Interviewer: The target is a bacterial 4Fe-4S ferredoxin-type domain-containing protein: MDRSRRNFCLGAGAATIGAATVAAMPTAAAPGAAPLRRDGDPAHRWAMVVDVGKCVGCQACTVACIMENDVPENSFRTIVSTYEVTEQGKAGSYMLPRLCNHCEDPPCIPVCPTGATFQRRDGIVVVDNTVCVGCAYCVQACPYDARFINHETQTADKCTFCVHRVEAGLLPACVETCVGGARIFGDLNDPDSAVATLVREENPKVLKPEQGTQPRVFYLGLDPRFQGKVDGTPTLWRPSRETHTQAHAEKEHA

The starting nanobody, numbered sequentially rather than by an antibody scheme, is: EVQLVESGGGLVQAGGSLRLSCAASGFVSGPHFIGWYRQAPGKQRVVVASIFDDGSTYYPDSVKGRFTISRDNAKNTVYLQMNSLKPEDTAVYYCAKVSPESSGLKNHWGQGTQVTVSS

Modelled complex:
């Protein structure tokens, strides 16, 4: 009687993940613990491949990330940017899923005055919010607009590749929820992983390659017109909550 | 263009003191911080003291109470006073200025000065 629930869960995860990703992950770190510079197994190099052609712009990844990581209202660790494209008088849409690129040469680290931002031994870039002073220099340094100041903690906040899930042998929330299989996560140091195979065989692109950051988020099907765009004129997803809040404020001032 | 020159490094016995200087040339105004960083062989470069344009400072626990950053705006110089030095403080010390500029956020690094603490 549980076959339909099993098939739904297995169908999304199994096709996208590959067993090698799950099998290669270390034992989980404690959730909520401050990250340490010695964290991570240096044998791993975590990465993501985003297949733009498989994204339909549903924003399920955005919502799953918010719920998994307690992302505060009106802030996003990941989001799908929507561009309107006109070709020969026909309108269309281009979807660009965005998140921190977990760069190998990250510009956000040297600008941090407290050392709160650092790269783990497995390449994941993290923020220790117990040491962060909220100066926002890392926000200004990121060419991908992938950082924000969390208004609840007053510290820098960003995608962590869901490292707490990854170390427990799970996929990032945004990967697990993507029914279209647009987000593929794994270990570049495992030559049999889906990400290593895709990077080797498909020669995917990166956003803003001229920045020299060496991103660990790669794109398949990235239109050359958008390779340099990260903070252009996309339509950001917004919940209807802001309209409800404004109606309350108008009543209070009346 | 901002240029930074570190000086004052050298060999010192454990428990000793050194004062590093970072002389800046060029215009230093607007929002910024100046930091002292260190890098031991085979390790990442890490911040050990920062001073912001408003005079506020930061120190990691590993050096708090032993290191003091200060600035002399008239001389356009930032200092790092290092007391009670330990062998683990051995590293190349760099000063850097981090500021917003028209081309984005910029890091300006000095060339570094070696500090060696013998046991």
């Amino acid at each position: 009687m549980d076959r339909s629930r099993r098939n739904f869960c297995l169908g999304a995860g199994a096709a996208t993940i590959g067993a090698a990703t799950v099998a290669a992950m270390p034992t989980a770190a404690a959730p909520g613990a401050a990250p340490l510079r010695r964290d991570g197994d240096p044998a791993h190099r975590w990465a993501m491949v985003v297949d733009v052609g498989k994204c339909v712009g549903c924003q399920a990844c955005t919502v799953a990330c918010i719920m998994e990581n307690d992302v505060p209202e009106n802030s996003f660790r990941t989001i799908v940017s929507t561009y309107e494209v006109t070709e020969q008088g026909k309108a269309g849409s281009y979807m660009l899923p965005r998140l921190c690129n977990h760069c190998e040469d990250p510009p956000c680290i040297p600008v941090c005055p407290t050392g709160a931002t650092f790269q783990r031994r497995d390449g994941i870039v993290v923020v220790d919010n117990t040491v962060c002073v909220g100066c926002a220099y890392c926000v200004q340094a990121c060419p991908y607009d992938a950082r924000f100041i969390n208004h609840e903690t007053q510290t820098a906040d960003k995608c962590t590749f869901c490292v707490h899930r990854v170390e427990a042998g799970l996929l990032p929330a945004c990967v697990e929820t993507c029914v279209g299989g647009a987000r593929i996560f794994g270990d570049l140091n495992d030559p049999d992983s889906a990400v290593a195979t895709l990077v080797r065989e498909e020669n995917p692109k990166v956003l803003k390659p001229e920045q020299g950051t060496q991103p660990r988020v790669f794109y398949l099907g990235l239109d050359p017109r958008f390779q340099g765009k990260v903070d252009g004129t996309p339509t950001l997803w917004r919940p209807s909550r802001e309209t409800h809040t404004q109606a309350h404020a108008e009543k209070e001032h009346a | 263009e901002v240029q930074l020159v570190e000086s004052g490094g050298g060999l010192v016995q454990a428990g000793g003191s050194l004062r590093l200087s970072c002389a800046a040339s060029g215009f230093v105004s607007g929002p910024h911080f100046i930091g002292w960083y260190r890098q031991a062989p085979g390790k990442q470069r890490v911040v050990v003291a920062s001073i912001f344009d408003d005079g506020s400072t930061y120190y990691p626990d590993s050096v708090k109470g032993r290191f003091t950053i200060s600035r002399d705006n008239a001389k356009n110089t930032v200092y790092l006073q290092m007391n009670s030095l330990k062998p683990e403080d051995t590293a190349v010390y760099y000063c850097a200025k981090v500021s917003p500029e028209s081309s984005g956020l910029k890091n300006h690094w000095g060339q570094g000065t070696q500090v060696t603490v013998s046991s």

Designer: Every structure and every effect on binding here comes from computation, not experiment.

Interviewer: Is Phe33→Tyr with Asn107→Val expected to enhance or reduce the nanobody's affinity?

Designer: It is expected to reduce it, so the starting design remains our reference, the best so far. In CDR1, Phe33 lies against target Val111, Pro113 and Tyr137. Tyrosine trades the Val111 packing for hydrogen bonds to the backbone of target Val111 and Cys112. In CDR3, Val107 keeps asparagine's contact with target Pro110 and adds Val111. These contacts don't readily explain the loss.

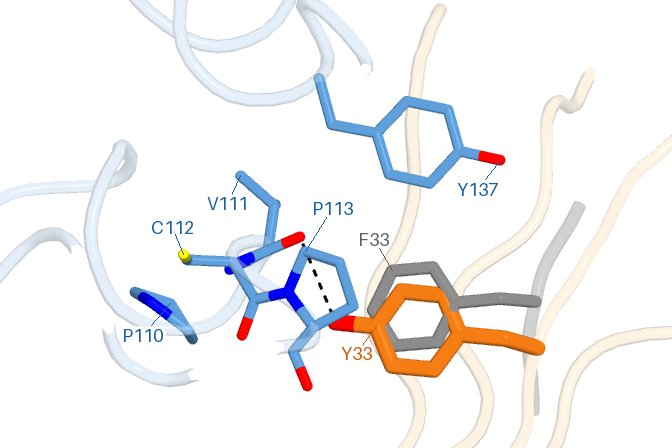
Phe33→Tyr, with the old side chain gray, the new one orange, and target Val111, Cys112, Pro113 and Tyr137 blue. In every panel, a dashed line is a polar contact in that particular model; the discussion ignores those that don't recur across predictions.

Interviewer: Does combining Pro31→Val, Phe33→Asn and Phe52→Ser sacrifice binding strength?

Designer: Yes, predicted strength falls sharply, and the variant cannot be placed reliably. Pro31 only grazes target Tyr137, but Phe33 and CDR2's Phe52 both rest on target Pro113. Aromatic rings pack well against proline, and small polar replacements probably leave it uncovered.

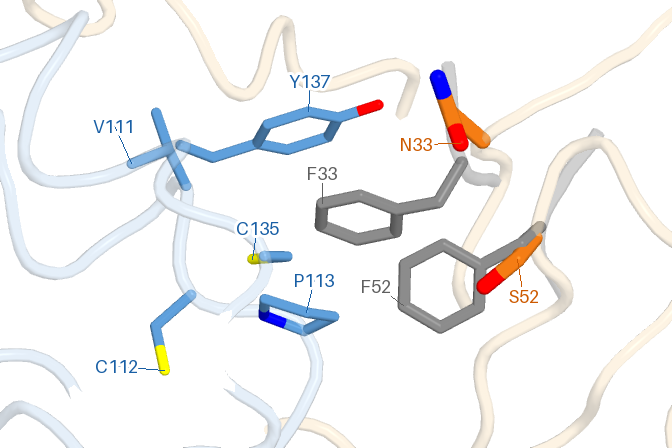
Phe33→Asn and Phe52→Ser, overlaid on the reference pose near target Val111, Pro113 and Tyr137.

Interviewer: Can you tell me how binding shifts, if at all, with Tyr58→Ala and Pro100→Ala?

Designer: It shifts downward in the prediction. Tyr58, in CDR2, presses against target Thr114 and hydrogen-bonds to its backbone, whereas alanine hardly reaches it. CDR3 position 100 only brushes target Gln140 either way, making the missing tyrosine the likelier cause.

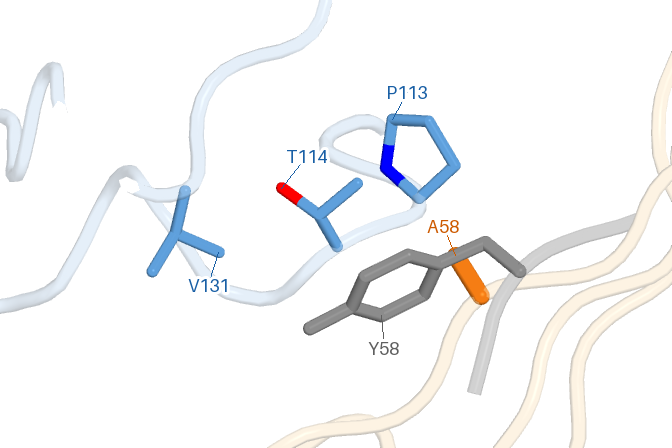
Tyr58→Ala beside target Pro113, Thr114 and Val131.

Interviewer: Should we expect Phe33→Ile with Asn107→Gln to raise or lower affinity?

Designer: Expect it to be much lower. No dependable pose emerges to show what becomes of the contacts with target Pro110, Val111, Pro113 and Tyr137. Branched isoleucine may be a poor substitute for a flat ring, though the glutamine could contribute.

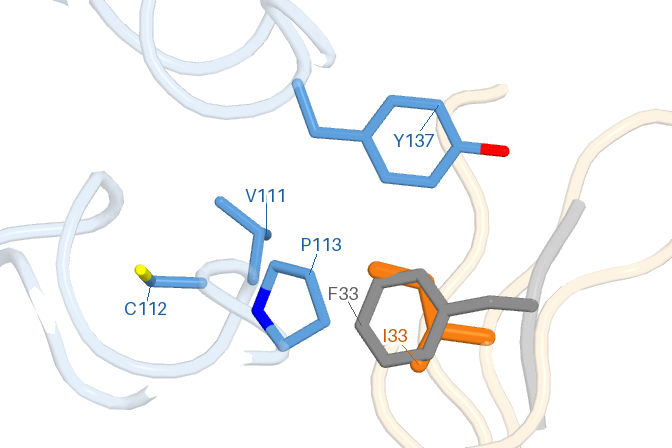
Phe33→Ile among target Val111, Cys112, Pro113 and Tyr137.

Interviewer: Does Ser50→Arg with Tyr58→Phe cost binding strength?

Designer: Yes, the predicted cost is large, and the pose is uncertain. Ser50, in CDR2, nestles against target Pro113 and hydrogen-bonds to its backbone, in a space probably too tight for arginine. Phe58 also lacks the hydroxyl that tyrosine can offer the backbone of target Thr114.

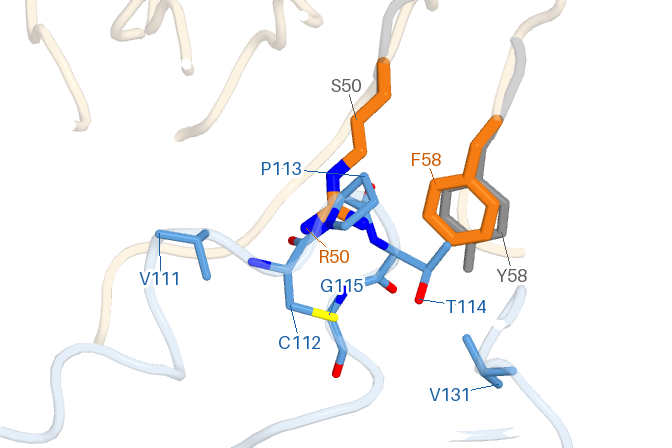
Tyr58→Phe and Ser50→Arg, overlaid on the reference pose near target Pro113 and Thr114.

Interviewer: How does binding shift, if at all, with Phe33→Leu, Ser50→Ile and Tyr58→Ser?

Designer: Modelled binding drops steeply, with no trustworthy placement. The original residues all grip target Pro113 or Thr114. Removing two rings and serine's hydrogen bond plausibly loosens the hold on that loop, but the effects cannot be separated.

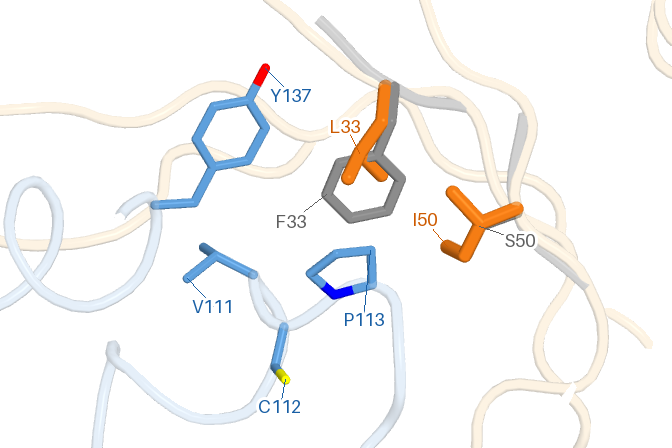
Phe33→Leu and Ser50→Ile, overlaid on the reference pose near target Val111, Pro113 and Tyr137.

Interviewer: Are Phe33→Tyr, Val98→Gly and Asn107→Ile together expected to enhance or reduce affinity?

Designer: They are expected to reduce it. Val98, in CDR3, touches target Val111 and Tyr137, while glycine makes no lasting contact. The nanobody moves: Tyr33 meets target Pro113 and Val133, and residue 107 leaves target Pro110 for Cys135 and Tyr137. Losing valine's nonpolar bulk may help unseat it.

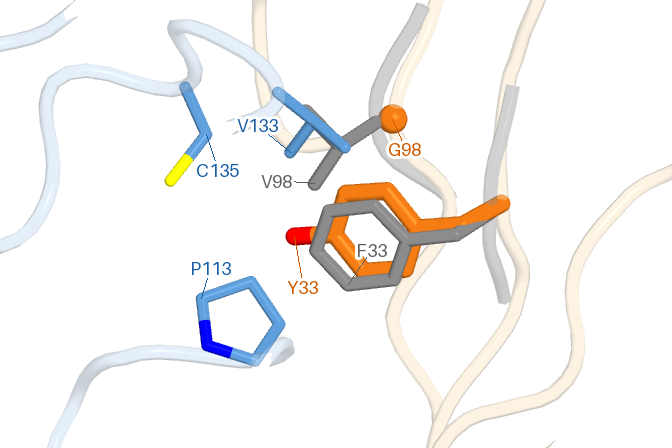
Phe33→Tyr and Val98→Gly near target Pro113, Val133 and Cys135, with the reference overlaid on the new pose.

Interviewer: Do His32→Phe, Val98→Trp and Leu105→Tyr sacrifice strength?

Designer: Yes, much of the predicted strength goes. Leu105, in CDR3, bridges target Val111 and the helix residues Tyr137, Gln140 and Ala141. In the variant's shifted pose, Tyr105 lands on target Val133 and Trp98 on target Cys135, while residue 32 loses its faint touch on Tyr137. Framework Tyr37 and CDR2's Tyr58 lose their hydrogen bonds to the target backbone, and Ser50 its packing. The larger rings probably don't fit the original arrangement.

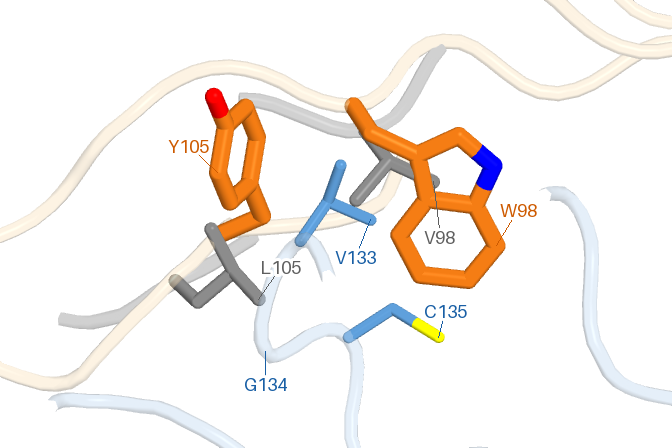
Leu105→Tyr and Val98→Trp near target Val133, Gly134 and Cys135, with the reference overlaid on the new pose.

Interviewer: Could you say whether binding shifts with Ser50→Leu and Leu105→Phe?

Designer: It is computed to shift downward. Leu50 still touches target Pro113 but loses the hydrogen bond, and Phe105 keeps leucine's partners except target Tyr137. The nanobody's Tyr37 switches its bond from target Pro110 to Pro113, and Tyr58 loses its bond to target Thr114. New packing by Pro31 and Tyr58 apparently doesn't compensate.

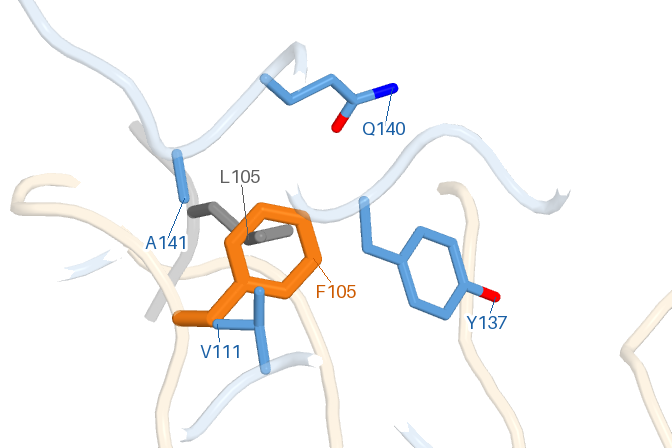
Leu105→Phe beside target Val111, Tyr137, Gln140 and Ala141.

Interviewer: Is the variant with His32→Asp, Leu105→Ile and Asn107→Thr expected to gain or lose affinity?

Designer: It is expected to gain, and becomes the reference with all three mutations. Ile105 holds target Val111, Gln140 and Ala141 but no longer Tyr137. Thr107 leaves target Pro110 and just skims Val111, while CDR1 position 32 stays marginal to target Tyr137. Isoleucine may suit the space between loop and helix, but the contacts alone don't explain the gain.

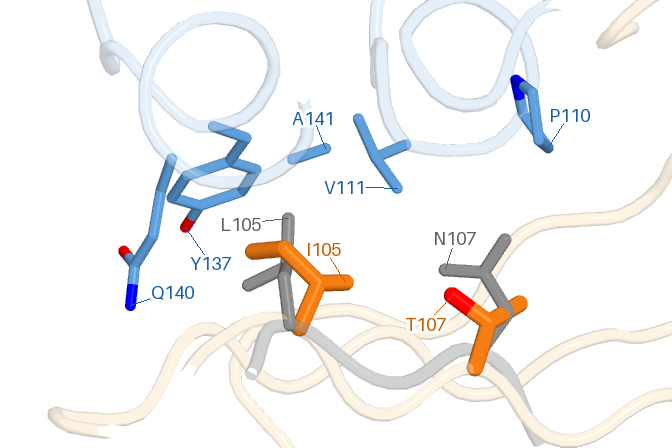
Leu105→Ile and Asn107→Thr near target Pro110, Val111, Gln140 and Ala141.

Interviewer: Does Tyr58→Lys with Glu101→Ser give up binding strength?

Designer: Yes, a great deal in the prediction, leaving no reliable pose. Tyr58 lies against target Thr114 in this reference too, whereas CDR3's Glu101 scarcely meets target Gln140. A flexible, charged lysine probably cannot replace the ring's packing surface.

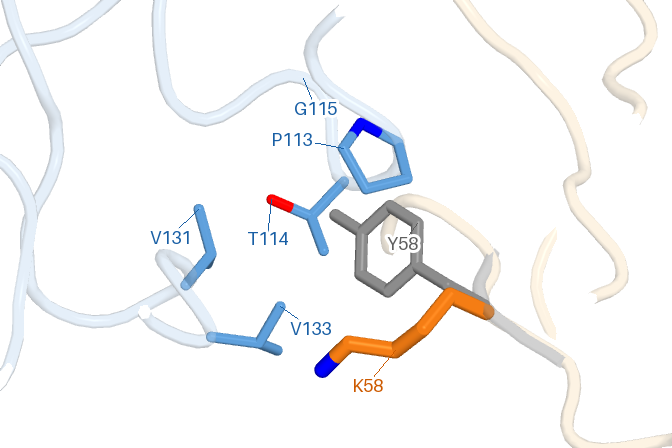
Tyr58→Lys, overlaid on the reference pose near target Pro113, Thr114 and Val133.

Interviewer: Which way does binding move, if at all, with Tyr58→Ser, Glu101→Asp and Ser102→Gly?

Designer: Predicted binding moves far downward. Ser58 only grazes target Pro113 and Thr114, Asp101 loses the faint contact with target Gln140, and position 102 has no steady partner either way. Framework Gln44 also loses a hydrogen bond to the backbone of target Gln119. The lost ring is again a suspect, though glycine may also loosen CDR3.

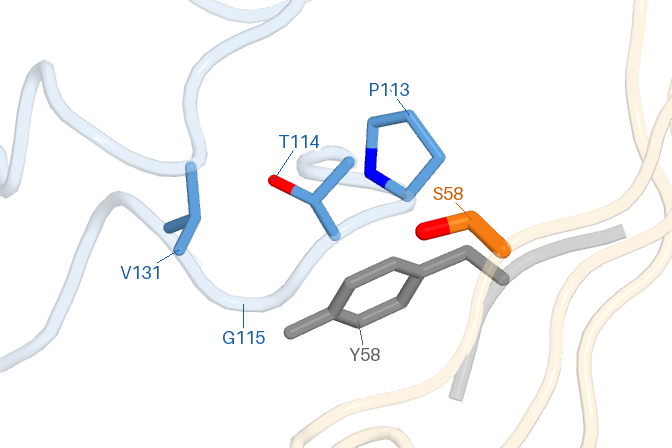
Tyr58→Ser beside target Pro113, Thr114 and Gly115.

Interviewer: Would you expect Ser50→Ile, Pro100→Leu and Ile105→Thr to enhance or reduce affinity?

Designer: The prediction is a large reduction, without a credible pose. Isoleucine cannot make serine's side-chain hydrogen bond to target Pro113, and threonine offers less nonpolar surface to target Val111 and Ala141. Either could matter, as could replacing Pro100, which lightly touches target Tyr137 and Gln140.

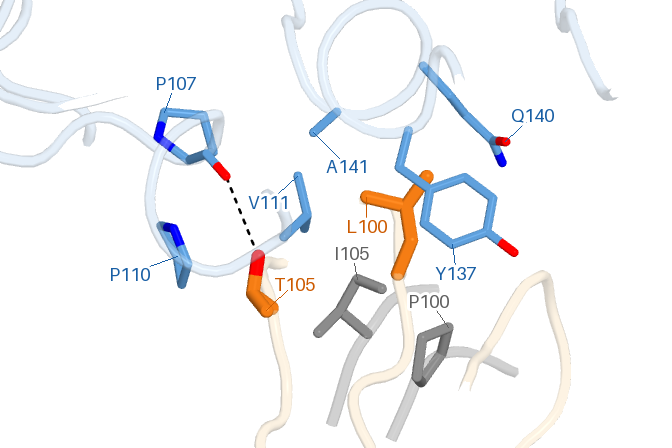
Ile105→Thr and Pro100→Leu near target Val111, Tyr137, Gln140 and Ala141.

Interviewer: Is strength sacrificed with Tyr58→Asp, Pro100→Leu and Glu101→Asp?

Designer: Yes, computed strength falls heavily, and placement is again doubtful. Pro100 and Glu101 only skim the target helix, so the clearest liability seems to be a short, charged aspartate where a ring covers target Thr114.

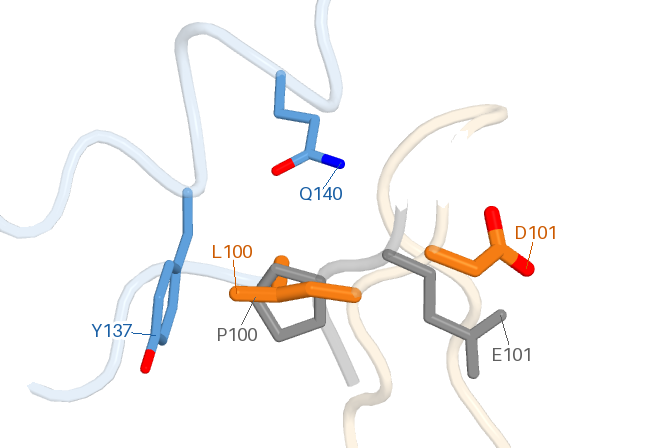
Pro100→Leu and Glu101→Asp, overlaid on the reference pose near target Tyr137 and Gln140.

Interviewer: Can you tell me how binding responds to Asp32→Tyr with Pro100→Ile?

Designer: It shifts upward in the prediction, and both mutations enter the reference. Ile100 settles against target Tyr137 and Gln140, which proline only brushes, and the nanobody's Val98 regains packing against that tyrosine. Position 32 remains peripheral. Better coverage of the helix is a plausible reason, though neither mutation is tested alone.

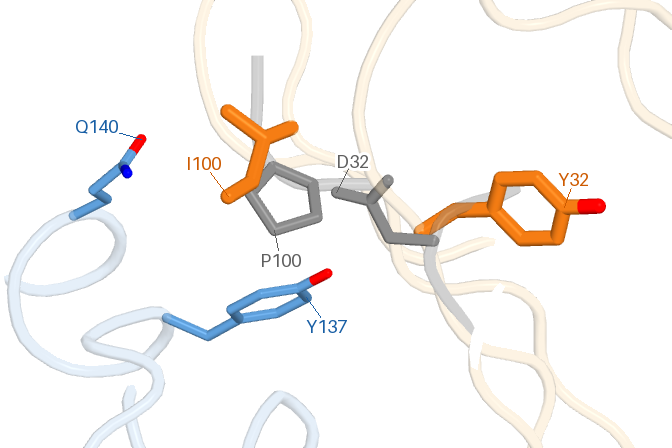
Pro100→Ile and Asp32→Tyr beside target Tyr137 and Gln140.

Interviewer: Are Tyr32→His, Ser56→Thr and Ile100→Pro expected to be affinity-enhancing or affinity-reducing?

Designer: They are expected to be enhancing, and this variant becomes the reference. Pro100 keeps the packing against target Tyr137 but not Gln140, which now hydrogen-bonds to the nanobody backbone at Glu101 and Gly104. His32 stays peripheral, and CDR2 position 56 has no steady contact before or after. The new bonds may explain the gain, but proline alone cannot take credit, since earlier references have it too.

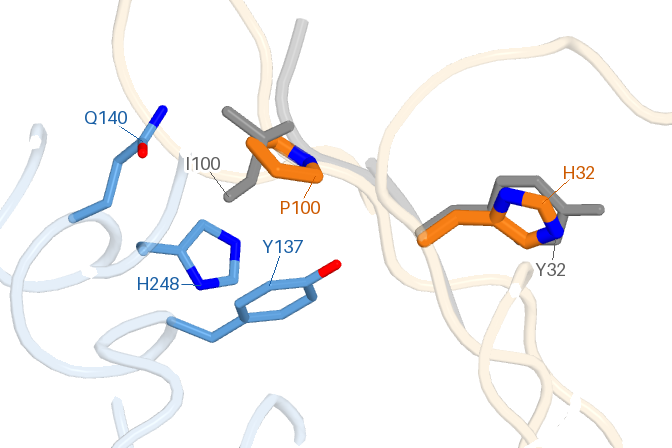
Ile100→Pro and Tyr32→His near target Tyr137 and Gln140, with the previous reference overlaid on the new pose.

Interviewer: Does Glu101→Leu with Ile105→Ser sacrifice binding strength?

Designer: Yes, the predicted loss is large. Ile105 spans target Val111, Tyr137, Gln140 and Ala141, whereas serine merely grazes target Pro107, Pro110 and Val111. The pose shifts, residue 101 loses its backbone bond to target Gln140, and framework Tyr37 and Gln44 lose their hydrogen bonds. New contacts from the nanobody's Phe52, Tyr58 and Ser103 don't offset what looks like a lost hydrophobic anchor.

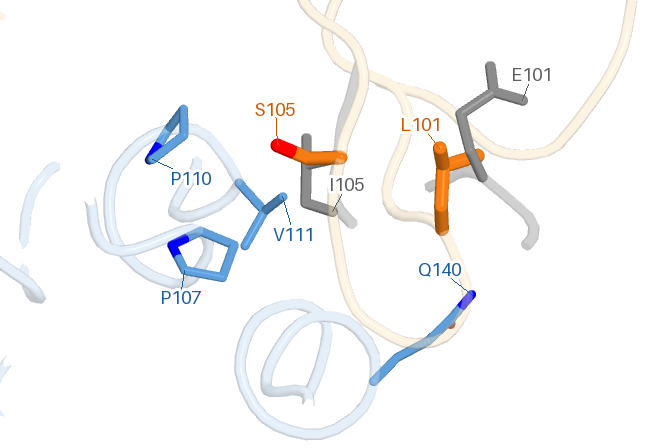
Ile105→Ser and Glu101→Leu near target Pro110, Val111 and Gln140, with the reference overlaid on the new pose.

Interviewer: Which design ranks best overall?

Designer: The current reference, which differs from the start by Ser56→Thr, Leu105→Ile and Asn107→Thr. Its predicted binding is far better than the start's, with a confidently modelled interface. Its sequence is: EVQLVESGGGLVQAGGSLRLSCAASGFVSGPHFIGWYRQAPGKQRVVVASIFDDGTTYYPDSVKGRFTISRDNAKNTVYLQMNSLKPEDTAVYYCAKVSPESSGIKTHWGQGTQVTVSS

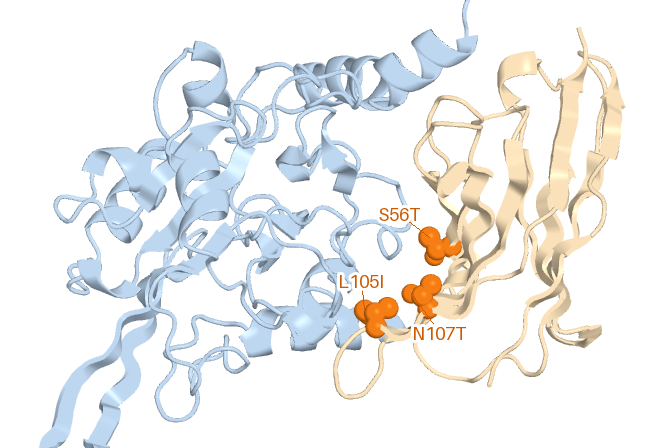
The final complex, with the target pale blue, the nanobody pale orange and side chains that differ from the start as orange spheres.

Interviewer: What does this target want from a binder?

Designer: The predictions favor a close fit around the target loop from Pro110 to Thr114. That means aromatic rings at nanobody positions 33, 52 and 58, and a small hydrogen-bonding serine at 50. The framework helps, with Tyr37 and Trp109 on target Pro110 and Gln44 bonded to target Gln119.

Between target Val111 and the helix, they favor medium-sized nonpolar side chains, Val98 and Ile105, with Pro100 against target Tyr137 and the CDR3 backbone bonded to target Gln140. They disfavor variants that remove the rings, enlarge position 50, put aromatic bulk at 98 or 105, or make 105 small and polar. Because every variant combines mutations, these preferences remain inferences.